Scientist: The target is an actinomycete protein with a PadR transcription regulator N-terminal domain. Where does the minibinder sit on it?

Colleague: It lies across a helical patch, the neighbouring strands and a glycine-rich loop. All structures and binding changes here are computed predictions, unconfirmed by measurement.

Scientist: The target sequence is: MTDDISRWPLPWVRALLEPAILGVLSSGPGHGYAVAASLEAAGLGRLKGGSLYPVLARLEERGDVTTTWTPGESGPGRRSYTLTEQGRARLADDLAALRDLQATLVRLATKGER

The starting binder is: NELEATLREIAAFLPDFLFFLDWVINPEEYEEEEGADEEEIEANRKLREKMMREFTRQARENIKRYKELKRQQ

Backbone model:
Amino acid sequence: MTDDISRWPLPWVRALLEPAILGVLSSGPGHGYAVAASLEAAGLGRLKGGSLYPVLARLEERGDVTTTWTPGESGPGRRSYTLTEQGRARLADDLAALRDLQATLVRLATKGER
Amino acid sequence: NELEATLREIAAFLPDFLFFLDWVINPEEYEEEEGADEEEIEANRKLREKMMREFTRQARENIKRYKELKRQQ
């Protein structure tokens, strides 16, 4: 999956890859290489195409992401991945669930403490 | 100008294509690293084939446009 140092444990990055990709695309359409670069810049490690494209395909199959053509200045455009309205709703739901999960873990860790 | 814009599009296209081609050339490396089962391996093979057709079409169009503009220069 990654050859680079991630800020987070690898199992966490793997488990959260879908919302991470949706998060990247919420700022605008992106190409595969650019999505991987954005994840690396956020500290999630350098994701390779063999790890990224299968996830993008699953997101597209579910309707969270679609492929569109970004028009070129004087040539054929390039294929971009674009977040759909369903994908935006899914991202919002995922972020809310992660906030609740974090709060649950904190409660477990502080339950015997006053 | 048109040639300069076409060269910028080619430069933007190449990193995406090379990023994809690394997967095509070494699919076992990713399958081994990710622990993929047979169903996932087959789905990924089909995905690579589909994406290869799409990238090849884009490459042909870029090459065609570059040649046209070079001939006009």

What does Pro27→Ala do in the binder's first helix?

Colleague: This variant is predicted to bind better and becomes the current lead. Neither side chain steadily touches the target, but binder Asp22 gains hydrogen bonds to the backbone of target Gly49 and Gly50. Removing proline may let the helix settle differently.

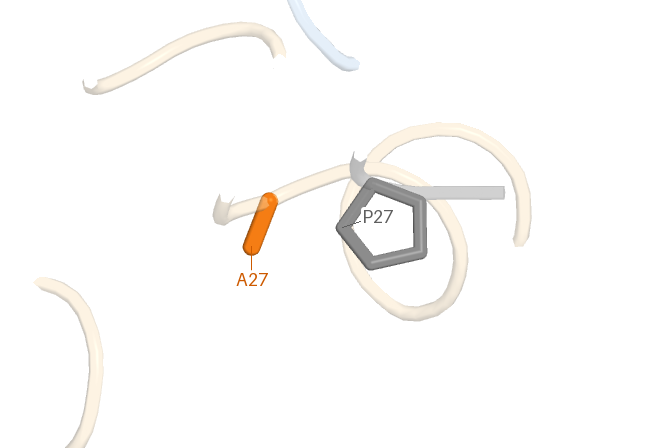
Pro27→Ala, with no target residue near enough to draw; close-ups show old side chains gray, new ones orange and target residues blue. Here and below, any dashes link polar atoms that lie close in one sampled model; the text counts only contacts that most of the models share.

Scientist: What about Ala12→Leu in the first helix with Arg65→Tyr in the second?

Colleague: The pair is predicted to bind far worse. Leu12 rests against target Arg78 and Tyr65 against target Pro76, but binder Asp22 loses those hydrogen bonds, which may outweigh the added packing.

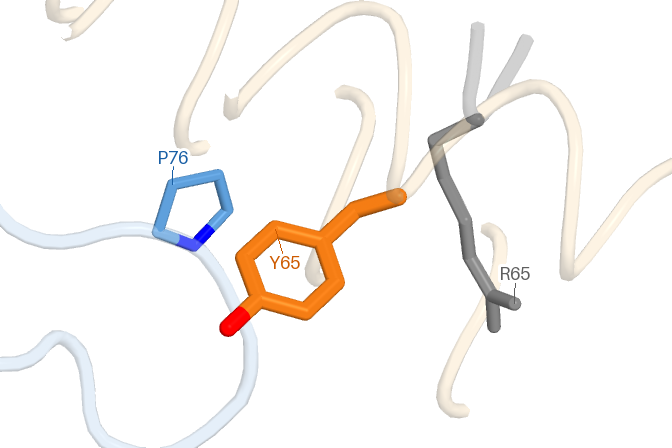
Arg65→Tyr beside target Pro76.

Scientist: And Arg65→Tyr alone?

Colleague: Predicted binding is again far worse, so this substitution is enough to harm the current lead. Unlike arginine, the ring lies steadily against target Gly75 and Pro76. Yet the Asp22 bonds vanish again, suggesting that a gain at one end disturbs the other.

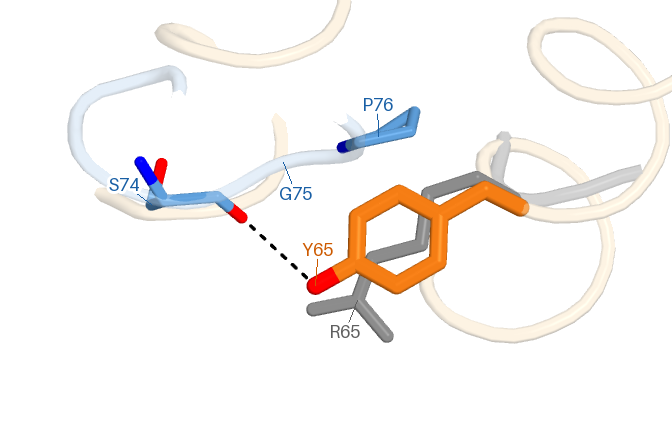
Arg65→Tyr near target Ser74, Gly75 and Pro76, with the old binder overlaid on the new pose.

Scientist: How do Ala5→Phe and Phe20→Tyr fare in the first helix?

Colleague: Together they are predicted to bind worse. Phe5 presses on target Ser74, which alanine only grazed, while Tyr20 meets target Tyr53 as phenylalanine did. These contacts don't explain the decline.

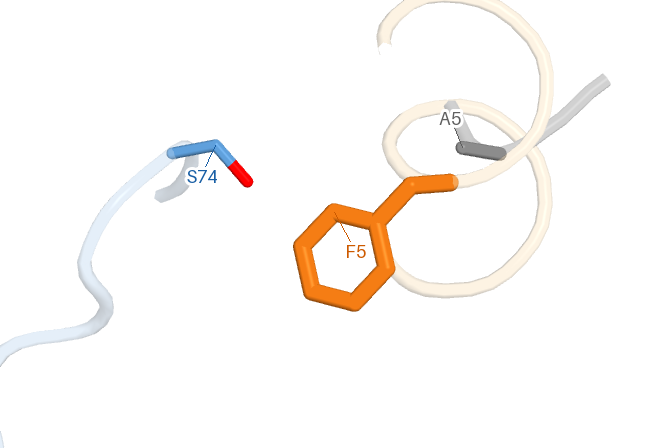
Ala5→Phe beside target Ser74.

Scientist: What happens with Tyr30→Gln, further along that helix?

Colleague: Modelled binding gets worse. Tyrosine lay against target Gly50, whereas glutamine only brushes it and target Lys48, and the Asp22 bonds disappear. A flat ring may cover the exposed glycine backbone better in this design.

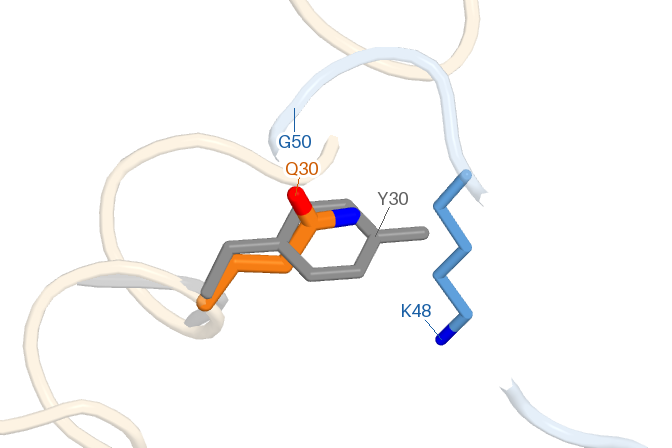
Tyr30→Gln near target Lys48 and Gly50, with the old binder overlaid on the new pose.

Scientist: And reversing a charge in the second helix, Glu61→Lys?

Colleague: That is predicted to bind worse. Glutamate leaned on target Pro76, while lysine finds no lasting partner. The lost packing or the reversed charge could be responsible.

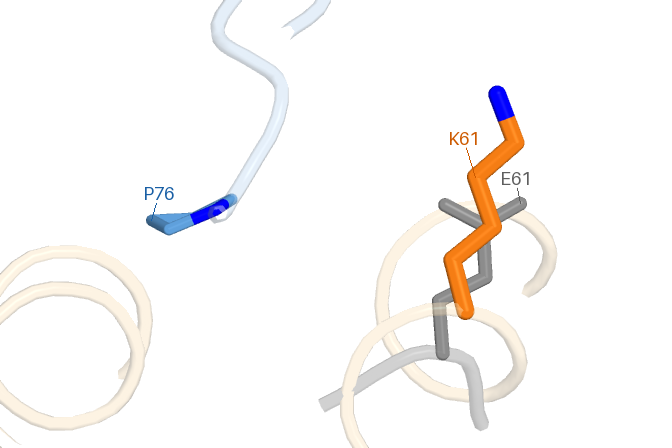
Glu61→Lys beside target Pro76.

Scientist: What comes of combining Ala11→Arg, Ala12→Leu, Pro15→Asn and Arg65→Tyr?

Colleague: This variant is predicted to bind better, and all four enter the current lead. Position 11 still has no steady contact, and Asn15 replaces proline against target Tyr33. Leu12 meets target Arg78, Tyr65 covers the target loop from Ser74 to Pro76, and binder Thr6, Glu9 and Ile10 close around that proline.

Leu12 and Tyr65 fared badly as a pair, so Arg11, Asn15 or both apparently change how they are accommodated. The Asp22 bonds are not lost this time.

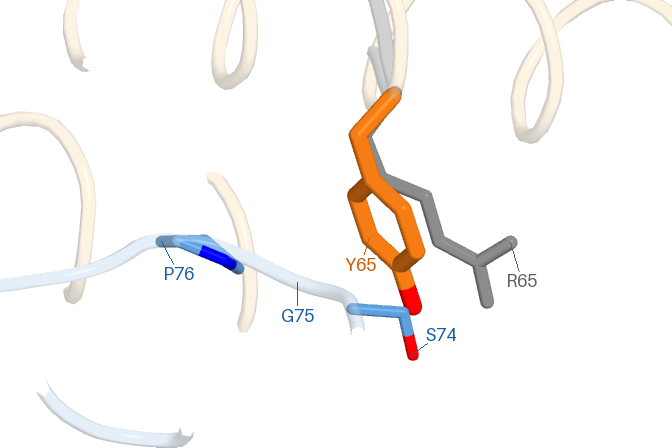
Arg65→Tyr near target Ser74, Gly75 and Pro76, with the old binder overlaid on the new pose.

Scientist: What about Asp16→Asn, midway along the first helix?

Colleague: Binding is predicted to be far worse. Asparagine keeps the hydrogen bond to the backbone of target Tyr33 but, being neutral, loses the salt bridge to target Arg78. Packing around target Pro76 also loosens. With shape nearly unchanged, charge is the likely cause.

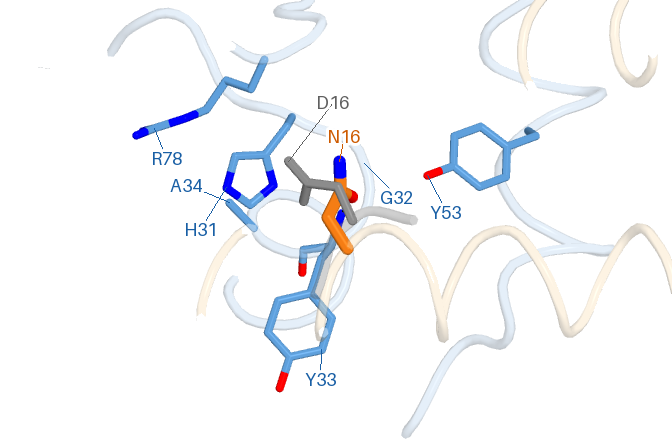
Asp16→Asn among target His31, Tyr33 and Arg78.

Scientist: And Leu12→Met, a turn away?

Colleague: Predicted binding is essentially unchanged, so leucine stays. Both lie against target Arg78, whose long side chain seems to accept either nonpolar partner.

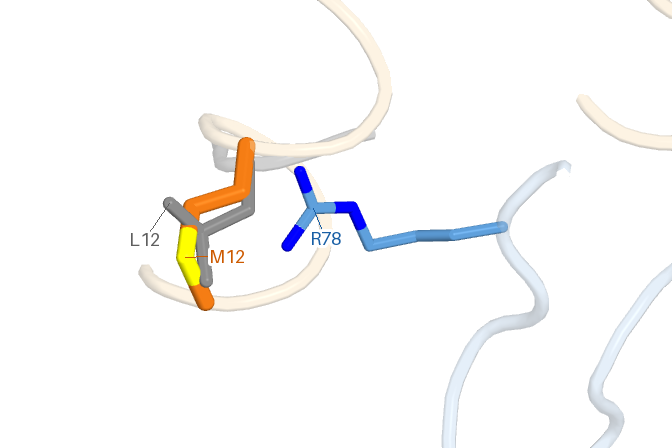
Leu12→Met beside target Arg78.

Scientist: What does Trp23→His do in the same helix?

Colleague: It is predicted to bind far worse. Tryptophan spans target Gly49, Gly50, Tyr53 and Pro54, while the smaller, more polar histidine only skims that area. The binder shifts, and its Asn15 and Asp16 lose contacts with target Tyr33, suggesting that the large ring anchors the pose.

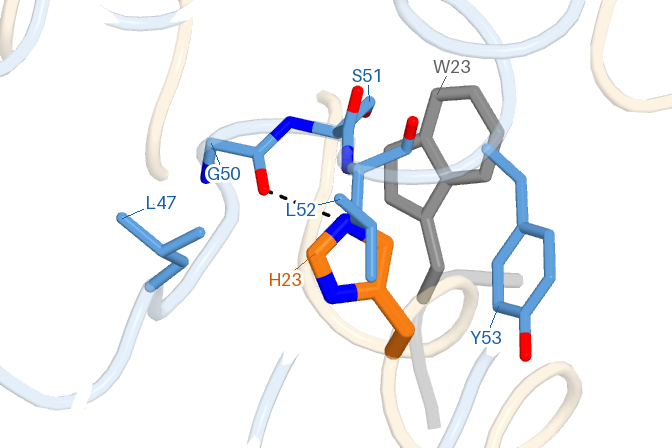
Trp23→His near target Gly50 and Tyr53, with the old binder overlaid on the new pose.

Scientist: How about Glu54→Pro with Tyr65→Ser in the second helix?

Colleague: The prediction is far worse binding, and the binder cannot be placed reliably. Glu54 had contacted target Trp69 and formed a salt bridge with target Arg79, while Tyr65 covered the loop. Proline may disrupt the helix and serine offers little surface, but their effects can't be separated.

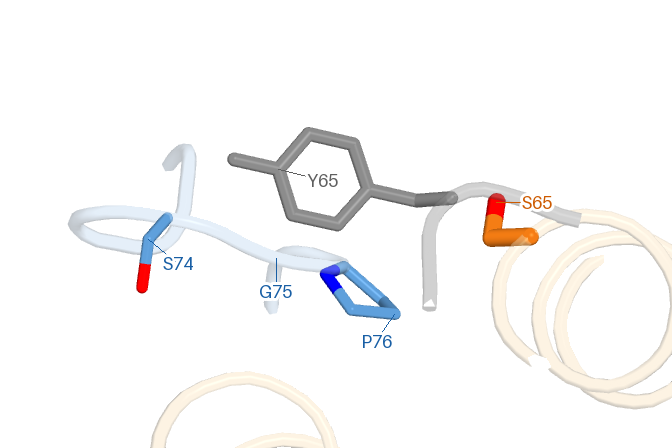
Tyr65→Ser near target Ser74, Gly75 and Pro76.

Scientist: And Ile25→Glu in the first helix with Ala36→Leu in the binder's connecting loop?

Colleague: The pair is predicted to bind better and joins the current lead. Neither position steadily touches the target, before or after. Binder Leu47 gains packing against target Ala57, but the contacts offer no direct explanation.

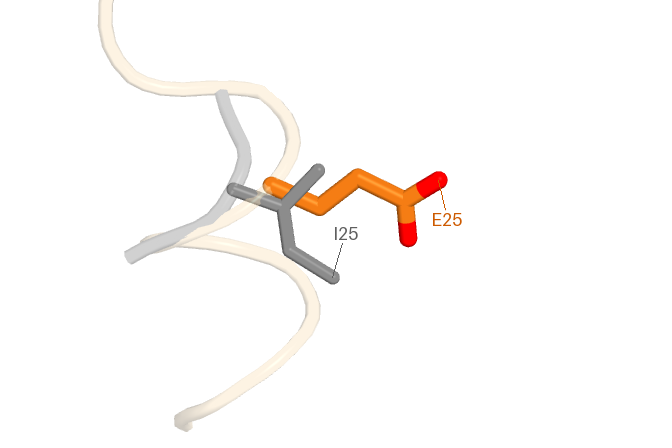
Ile25→Glu, with no target residue near enough to draw.

Scientist: What about Tyr30→Glu with Asn62→Tyr, one in each helix?

Colleague: Better binding is predicted, and both are carried forward. Tyr62 keeps asparagine's hydrogen bond to the backbone of target Gly77 and extends its packing from target Pro76 onto that glycine. Glu30 largely gives up tyrosine's contact with target Lys48 and Gly50, while binder Arg8 gains a salt bridge to target Glu73. Gains along the loop may offset the lost ring, though neither substitution is tested alone.

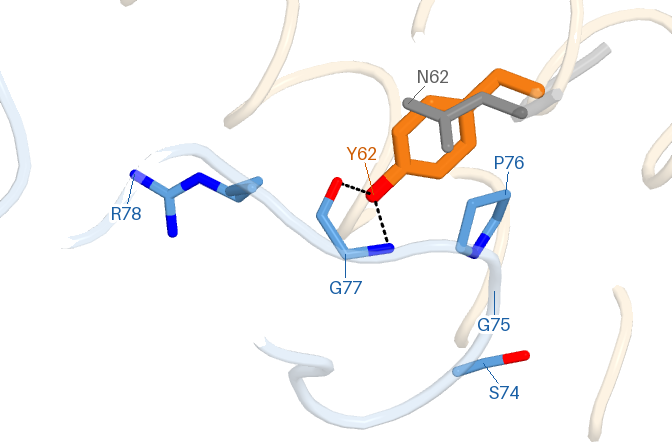
Asn62→Tyr beside target Pro76 and Gly77.

Scientist: What happens with Asp16→Trp?

Colleague: That variant is predicted to bind far worse. Tryptophan touches target His31, Tyr33 and Arg78 and hydrogen-bonds to the histidine, but loses aspartate's salt bridge and backbone hydrogen bond. Extra surface apparently cannot replace them.

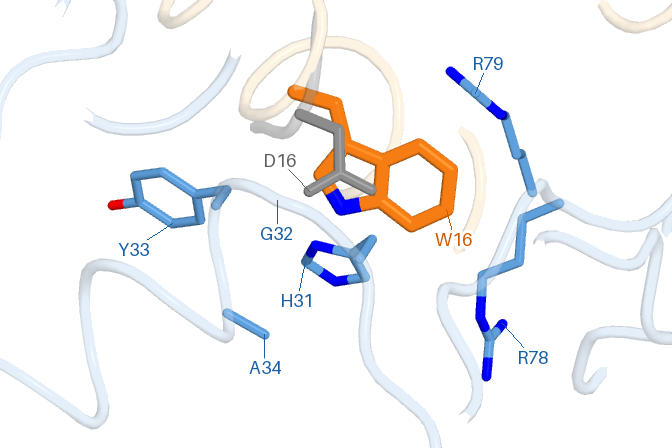
Asp16→Trp among target His31, Tyr33 and Arg78.

Scientist: And Asp16→Ser with Met51→Ser in the second helix?

Colleague: Computed binding is far worse here too. Ser16 bonds to target His31 in place of aspartate's partners, and Ser51 loses methionine's packing against target Tyr53 and Arg79. This fits a need for charge at position 16, though either substitution could contribute.

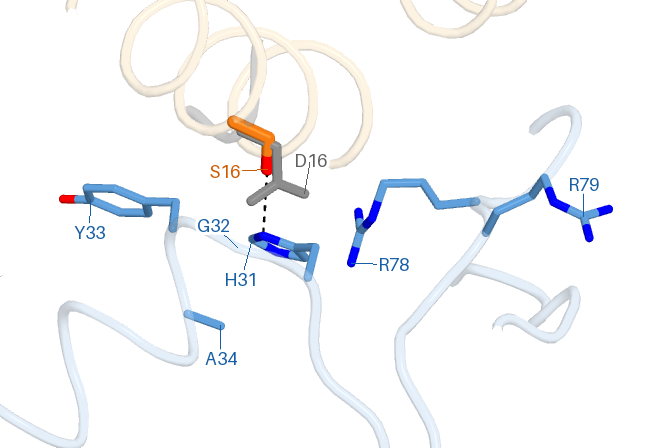
Asp16→Ser among target His31, Tyr33 and Arg78.

Scientist: How does Phe19→His in the first helix fare with Gln58→Met in the second?

Colleague: They are predicted to bind worse. His19 adds hydrogen bonds to target Tyr53 and the backbone of target Leu47, but loses phenylalanine's packing against target Gly32, Lys48, Gly49 and Leu52. Met58 still meets target Trp69, but lacks glutamine's hydrogen bonds to the backbone of target Pro76 and Gly77. Either loss might explain it.

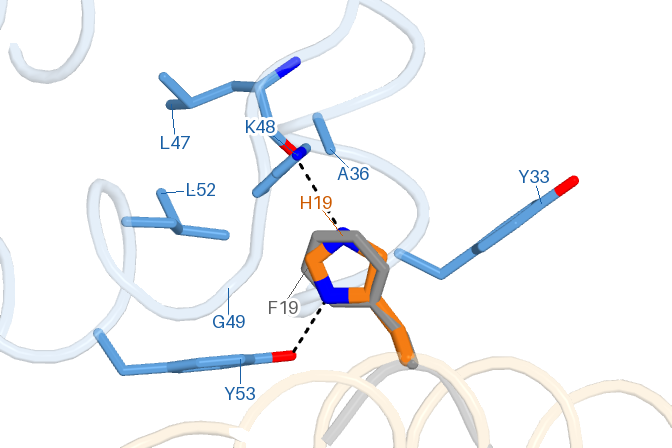
Phe19→His among target Tyr33, Ala36, Leu47 and Tyr53.

Scientist: Which design is best overall?

Colleague: The one carrying Ala11→Arg, Ala12→Leu, Pro15→Asn, Ile25→Glu, Pro27→Ala, Tyr30→Glu, Ala36→Leu, Asn62→Tyr and Arg65→Tyr. It is predicted to bind far better than the start, with a confidently modelled interface.

Its sequence is: NELEATLREIRLFLNDFLFFLDWVENAEEEEEEEGLDEEEIEANRKLREKMMREFTRQAREYIKYYKELKRQQ

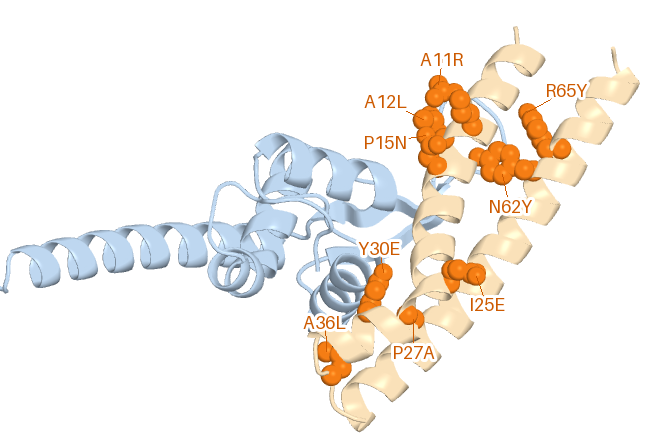
The final complex, with the target pale blue, the binder pale orange and side chains that differ from the start as orange spheres.

Scientist: So what does this target want from a binder?

Colleague: The predictions favor aspartate at binder position 16, linking target Arg78 and the Tyr33 backbone, and large aromatics, Phe19 and Trp23, on the helical patch around target Tyr53. Leucine or methionine suits position 12. On evidence from combined substitutions, they also favor Met51 for packing, Glu54 opposite target Arg79, Gln58 for backbone hydrogen bonds, and tyrosines at 62 and 65 around target Pro76.

They argue against removing the charge at 16, shrinking the ring at 23, or placing proline at 27 and perhaps 54. They also warn against adding Tyr65 by itself, since a new contact seems to help only when the rest of the binder accommodates it.